An exposed isoleucine on a helix near the target's C-terminus sits in the middle of this site, with nanobody side chains gathered around it. The target is a PadR family transcriptional regulator from Alphaproteobacteria.

Target sequence: MKRPVRITHSLVSLLDALSGAPAQWWHGYDLSKETGLKAGTLYPLLSRLESMGLLEARWSAPQANGRPPRHLYRLTSDGRVFVRDLIATSGAVRAT

Starting nanobody: QVQLVESGGGLVQAGGSLRLSCAASGYIGSYDVIGWYRQAPGKERELVAGIFTFGGNTYYADSVKGRFTISRDNAKNTVYLQMNSLKPEDTAVYYCAALDLMDPSDNYWGQGTQVTVSS

Predicted complex (target, then binder):
């Protein structure tokens, strides 16, 4: 990962939701509901994580009512490593 | 506030197995991850395994992948670390922690349980 990412409340909330079920693909709307992040915050974070290779996006199956497919999101292998390293760093703080 | 009590440590021969338990009292859902860390004498504390409190997704240090398994029993409010194929290098005090990933100063730590692996 070439750019540091600031650990913010919004980022932690999103990573928590994305890590919540193995192999689960998430609609953006469901991520918004789960995290409480509004579209103006949520989608730039999703785009940033995807551009860093930490998240992948794919299209859902077409709906029978003719509505267009929606983006689905999931952590990549690198995204899982990023989260693991975040967890590791959290517990590595020295007491002295 | 949450309290964490580790148990299940002890002395075991190399190649053996142990299961550590982390019994939580209080609400752990406000924390992001329940993790197992270990610290050997003269070394920094290091991640062993973590499980997200929300959806149960798991993460492991490379040194323990394939040998250790983290799991939880929500009915007992308890997180487990199953340790198989133990090596002398696994000798350490093992700590359970409730992690706030945004603010590690809010992390809560158990008192630790000793695991000793003899050759």
């Amino acid at each position: 990962m070439k750019r540091p990412v600031r650990i913010t409340h919004s980022l932690v909330s999103l990573l928590d939701a994305l890590s919540g079920a193995p192999a689960q693909w998430w609609h953006g709307y469901d991520l918004s509901k789960e995290t409480g992040l509004k579209a103006g915050t949520l989608y730039p974070l999703l785009s940033r994580l995807e551009s860093m290779g930490l998240l992948e996006a794919r299209w859902s199956a077409p709906q029978a009512n003719g509505r267009p497919p929606r983006h689905l999101y999931r952590l990549t292998s690198d995204g899982r490593v990023f989260v693991r390293d975040l967890i590791a760093t959290s517990g590595a703080v020295r007491a002295t | 506030q949450v309290q964490l009590v580790e148990s299940g440590g002890g002395l075991v021969q190399a190649g053996g197995s142990l299961r550590l338990s982390c019994a939580a009292s209080g609400y752990i859902g406000s924390y992001d991850v329940i993790g197992w860390y270990r610290q050997a004498p003269g070394k920094e504390r290091e991640l062993v395994a973590g499980i997200f409190t929300f959806g149960g997704n798991t993460y492991y240090a490379d040194s323990v992948k394939g040998r250790f398994t983290i799991s939880r029993d929500n009915a007992k409010n308890t997180v487990y670390l199953q340790m198989n194929s133990l090596k002398p290098e696994d000798t350490a005090v093992y700590y359970c922690a409730a992690l706030d990933l945004m603010d590690p100063s809010d992390n809560y730590w158990g008192q630790g349980t000793q695991v000793t692996v003899s050759s």

Residues are numbered sequentially along each chain, not by an antibody scheme. All structures and changes in binding here are computed, and none has been measured.

That isoleucine is the target's Ile87, contacted by the nanobody's Val33, Tyr37, Leu47, Tyr59 and Leu101. CDR2 lies toward the target's Asp16, Ser19 and Arg80, while CDR3 spans its His9, Val12 and Ser90. Each variant is made from and compared with the baseline, meaning the best design so far.

L101D, in CDR3, is predicted to bind far worse. The nanobody's leucine rests against the target's Val12, Leu86 and Ile87, and with aspartate the complex cannot be modelled reliably. The likely cost is putting a charge into a hydrophobic patch that offers nothing to replace its surrounding water.

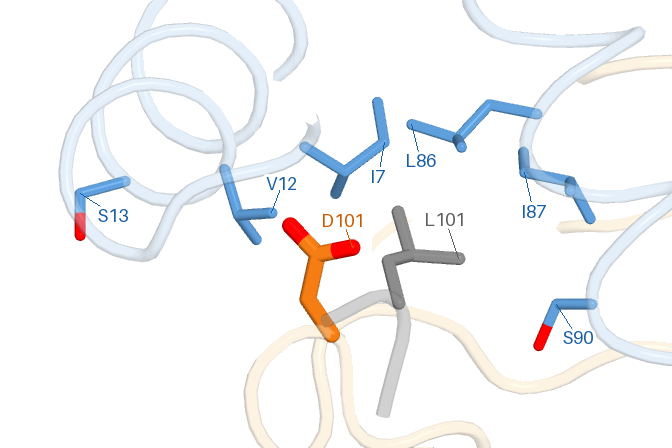
L101D overlaid on the baseline pose near the target's Val12, Leu86 and Ile87, with the old side chain gray, the new one orange and target residues blue. Throughout, dashed lines are the polar contacts of just the one model drawn; a bond that most other predictions lack is treated as absent in the text.

With P104Y, also in CDR3, computed binding goes down sharply. The proline lies against the target's Ser90, whereas the tyrosine variant has no dependable placement. Proline is compact and restrains the backbone, so extra bulk or a looser loop could be responsible.

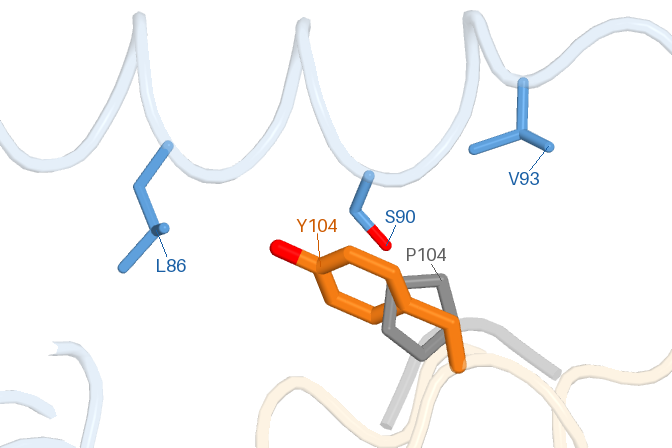
P104Y overlaid on the baseline pose, with the target's Leu86, Ser90 and Val93.

V33F/P104L comes out behind in the prediction. In CDR1, Phe33 contacts the target's Ile87 as valine does, and the nanobody's Leu104 reaches Arg3 as well as Ser90. However, the binder shifts. Its Phe52 trades the target's Ser19 and Val83 for Ile87, its Phe54 picks up Ser13 and Thr35, and its Asn57 loses a hydrogen bond to the Ser19 backbone. The larger side chains may be displacing CDR2, though their effects can't be separated.

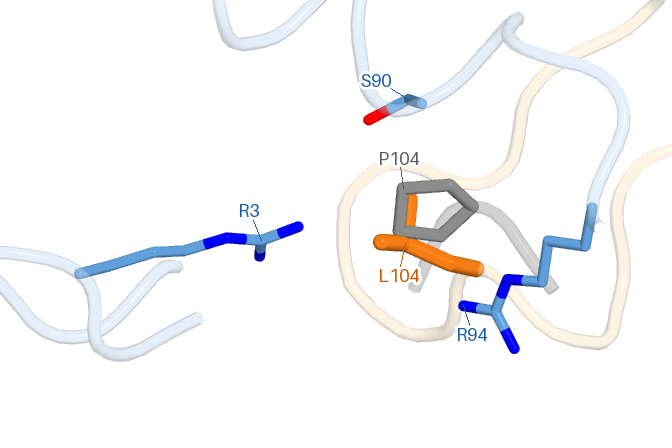
P104L with the old binder overlaid on the new pose, beside the target's Arg3, Ser90 and Arg94.

Y31F/D100T/D106S gives a predicted gain and becomes the baseline. Nanobody positions 31 and 106 make no lasting target contact before or after, and position 100 only grazes the target's Ser90. The visible change is in CDR2, where Gly55 and Asn57 now hydrogen-bond to the target's Asp16, while Asn57's bond to the Ser19 backbone and Phe52's contact with Ser19 disappear. The effect appears indirect and can't be assigned to one mutation.

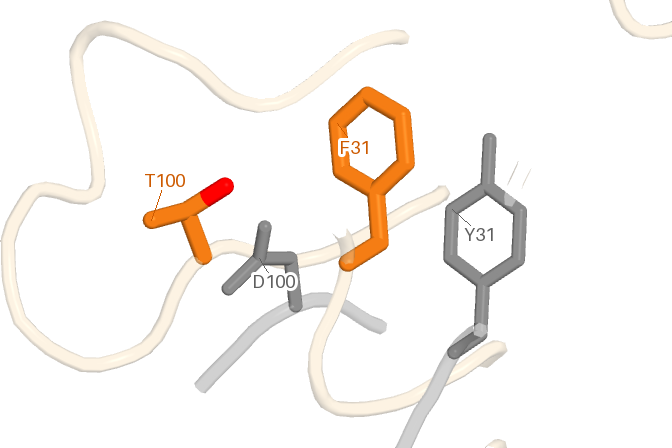
D100T and Y31F, with no target residue close enough to draw.

For F52W/N57K/Y59W, all in CDR2, the modelled interface deteriorates badly, leaving no trustworthy pose. In the baseline, Phe52 covers the target's Asp16, Val83 and Ile87, and Asn57 bonds to Asp16. The nanobody's Tyr59 hydrogen-bonds to the target's Ser19 while lying along Arg80, Val83, Arg84 and Ile87. Larger residues may simply not fit this closely packed surface.

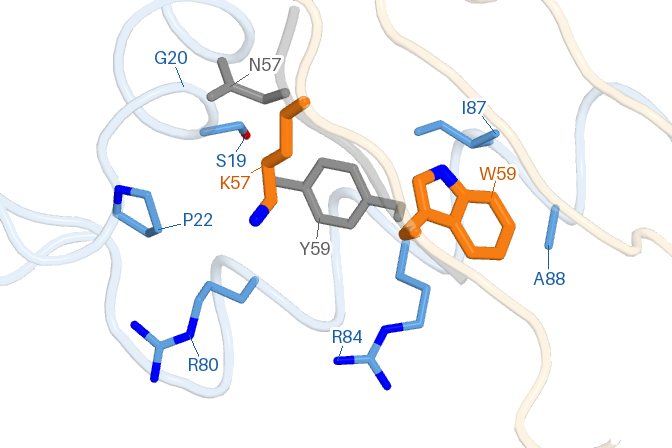
Y59W and N57K near the target's Ser19, Arg80, Arg84 and Ile87.

V33L/M102F brings a large predicted loss, and the model cannot settle on a binding mode. The baseline has Val33 on the target's Ile87 and CDR3's Met102 against its Ile7 and His9. Both replacements remain hydrophobic, which suggests a problem of shape: leucine is longer than valine, and phenylalanine is stiffer than methionine.

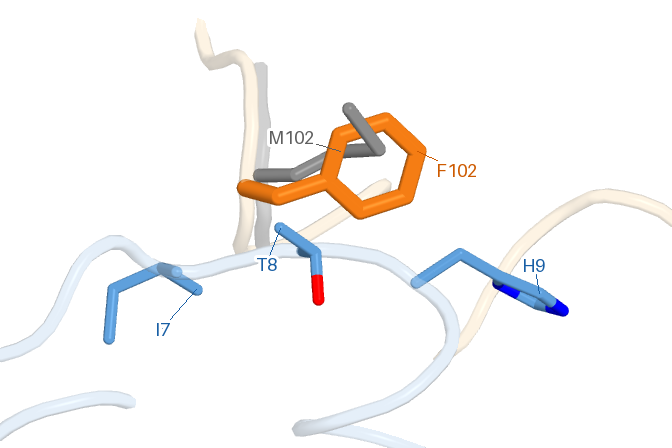
M102F beside the target's Ile7, Thr8 and His9.

Y59R/N107Y falls far behind in the prediction, with its placement uncertain. It replaces the nanobody's broadly contacting Tyr59 with a positive charge near the target's Arg80 and Arg84. It also removes CDR3's Asn107, whose amide hydrogen-bonds to both the backbone and side chain of the target's Ser90. Either change could be enough.

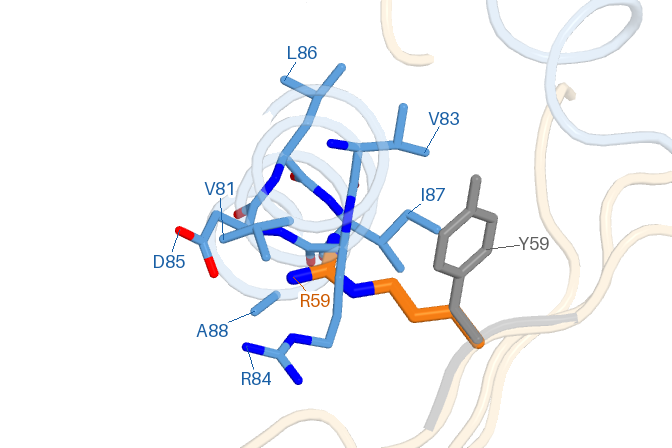
Y59R overlaid on the baseline pose, near the target's Val83, Arg84 and Ile87.

F54G is predicted to bind better and is carried forward. This CDR2 phenylalanine only skims the target's Asp16 and Glu34, and glycine keeps just the marginal contact with Asp16. No new contact explains the gain. Plausibly, a ring is of little use beside acidic residues, and glycine lets the loop turn more comfortably.

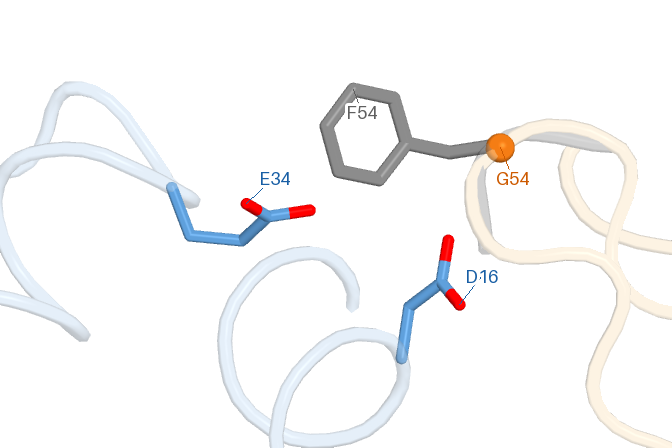
F54G with the target's Asp16 and Glu34.

With T53I/T100D, computed binding goes up, making this the new baseline. Position 53 in CDR2 has no stable target contact as either residue, and position 100, now back to its original aspartate, still only brushes the target's Ser90. The contacts don't account for the improvement, but the threonine at 100 is evidently dispensable in this background.

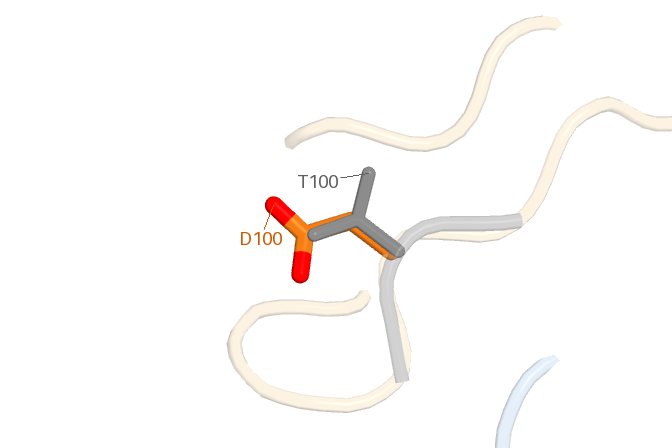
T100D, with no target residue within drawing range.

G56T produces a large predicted loss. Neither residue at this CDR2 position holds a target contact, but the neighbouring Gly55 loses its backbone hydrogen bond to the target's Asp16. A β-branched threonine probably disfavors the turn that presents that bond.

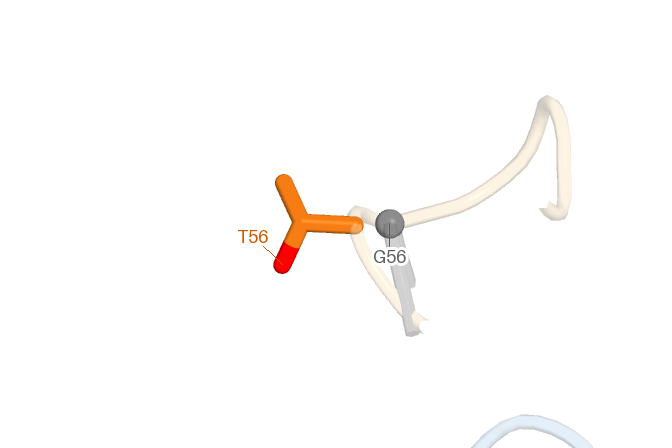
G56T, with no target residue near enough to show.

F52S/N57S/M102F is predicted to bind much worse and yields no credible complex. The serines remove Phe52's cover over the target's Asp16, Val83 and Ile87 and shorten Asn57, which bonds to the Asp16 backbone and touches Ser19. Met102, here against the target's Thr8 and His9, again becomes phenylalanine. Lost CDR2 contact is a reasonable explanation, but M102F is never tested alone and may contribute.

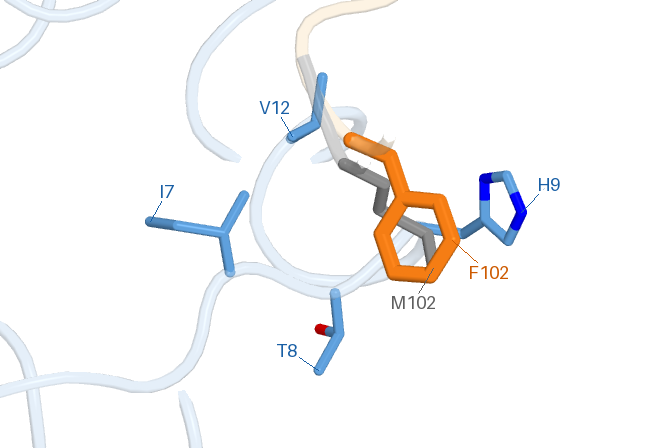
M102F among the target's Ile7, Thr8, His9 and Val12.

G55A sends computed binding steeply down. The backbone hydrogen bond from this CDR2 position to the target's Asp16 survives, so a lost contact doesn't explain it. The turn may need backbone angles that are easy for glycine and strained for alanine.

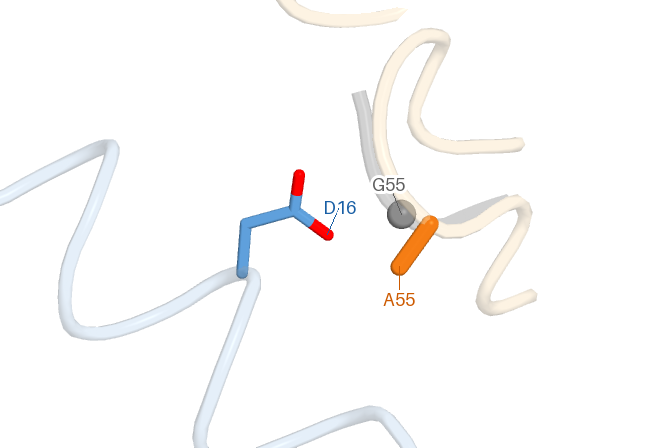
G55A next to the target's Asp16.

With T58N, the modelled interface deteriorates. The nanobody's Thr58 hydrogen-bonds through its backbone to the target's Arg80, while asparagine keeps no persistent contact. Threonine favors extended strands, so its side chain may help by holding that backbone in position.

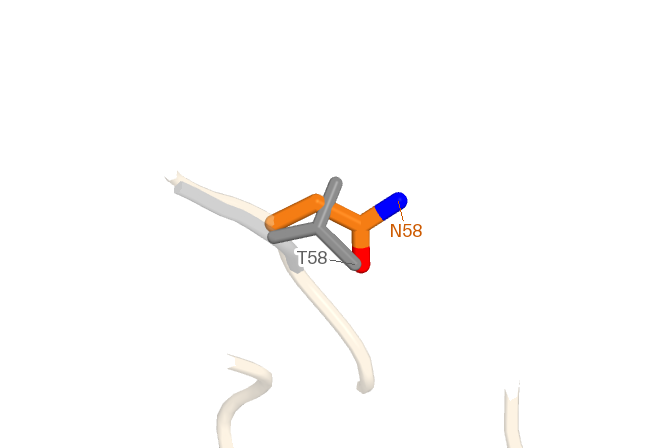
T58N, with no target residue close enough to include.

D32Y/G54S is predicted to bind worse. In CDR1, Asp32 touches the target's Val12 and tyrosine gives that up, while Ser54 grazes Asp16 just as glycine does. The nanobody's Phe31 and Asp100 gain contacts with the target's His9, and its Asn57 bonds to the Gly20 backbone, but its Pro104 leaves Ser90. The new contacts apparently don't make up for the losses or for a less flexible CDR2 turn.

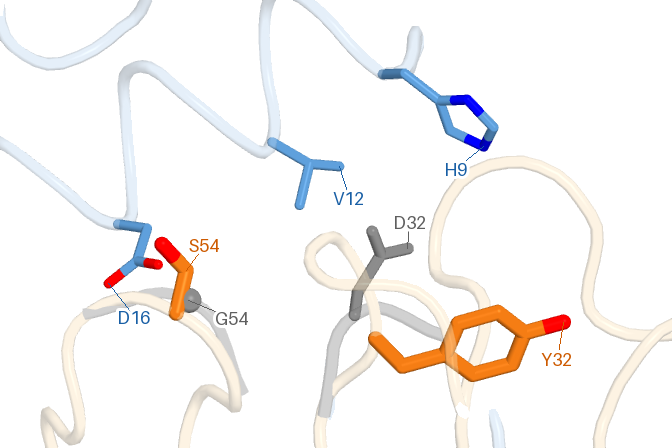
D32Y and G54S with the target's His9, Val12 and Asp16.

N57D/L101I comes out far behind in the prediction, without a reliable pose. Aspartate removes the side-chain donor with which the nanobody's Asn57 can bond to the target's Asp16 backbone, and brings like charges together. Isoleucine moves the branch point of Leu101, which fits against the target's Val12, Leu86 and Ile87. Both look conservative, yet at least one is poorly tolerated.

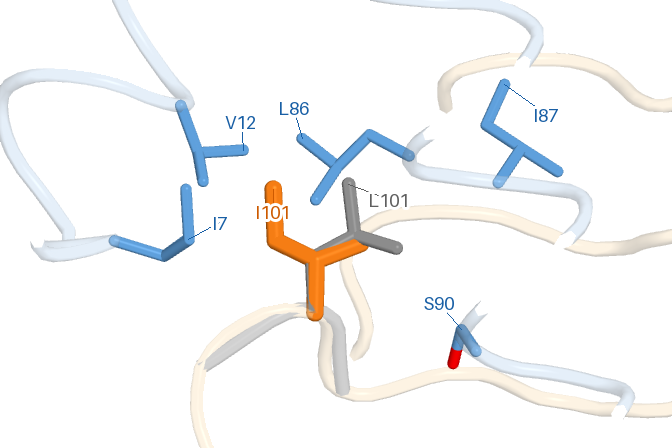
L101I overlaid on the baseline pose, near the target's Val12, Leu86 and Ile87.

For P104N/N107Q, the result is a large predicted loss. The nanobody's Gln107 keeps asparagine's hydrogen bonds to the target's Ser90, and Asn104 adds a bond to the same residue, but proline's packing on Ser90 and Val93 is gone. This fits the other replacements at 104 in suggesting that the compact, rigid ring matters, although the longer glutamine may share the cost.

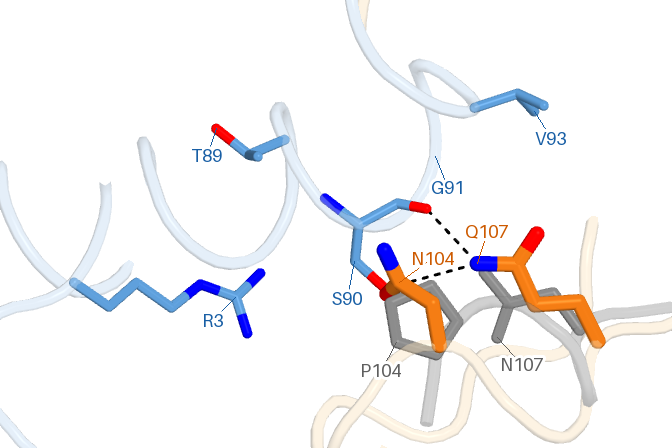
N107Q and P104N near the target's Ser90, Gly91 and Val93.

The best design overall is the baseline reached with T53I/T100D, which differs from the start by Y31F/T53I/F54G/D106S. It is predicted to bind far better than the starting nanobody, and its interface is modelled with confidence.

Final sequence: QVQLVESGGGLVQAGGSLRLSCAASGYIGSFDVIGWYRQAPGKERELVAGIFIGGGNTYYADSVKGRFTISRDNAKNTVYLQMNSLKPEDTAVYYCAALDLMDPSSNYWGQGTQVTVSS

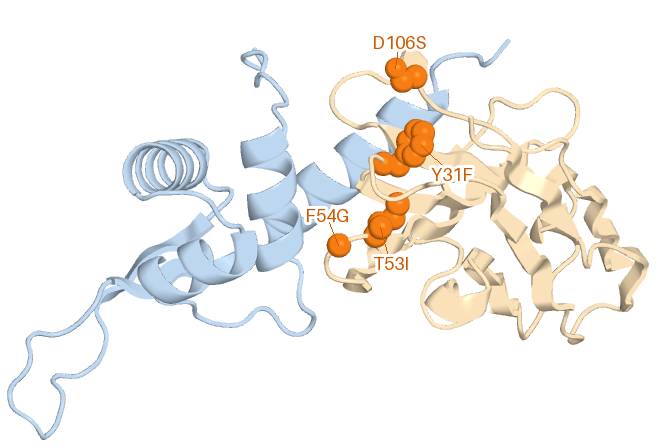
The final complex, with the target pale blue, the nanobody pale orange and side chains that differ from the start as orange spheres.

For this target, the predictions favor close-fitting hydrophobic cover over Ile87 and its neighbours Val12, Val83 and Leu86. The nanobody supplies it with a small valine at 33, leucines at 47 and 101, and aromatic rings at 52 and 59, where tyrosine also bonds to the target's Ser19. Flexible Met102 lies on the target's Thr8 and His9, and compact Pro104 on its Ser90 and Val93. Leu101 and Pro104 have the clearest support, since each is replaced on its own.

Around that core, the models favor neutral amides: Asn57 for the target's Asp16 backbone and Asn107 for its Ser90. They also favor glycines at 54, 55 and 56 in the CDR2 turn beside the target's Asp16, and threonine at 58 facing its Arg80. Framework contacts persist but are untested: the nanobody's Tyr37, Arg45 and Trp109 engage the target around Gly91, and its Asp62 forms a salt bridge with Arg84.

The predictions argue against charge in the hydrophobic patch, added bulk at closely packed positions and side chains on the CDR2 glycines. Less certainly, they disfavor like charges facing the target's Asp16 or its arginines. The predicted gains all come from positions with little or no direct contact, so they favor keeping the core intact and varying its surroundings.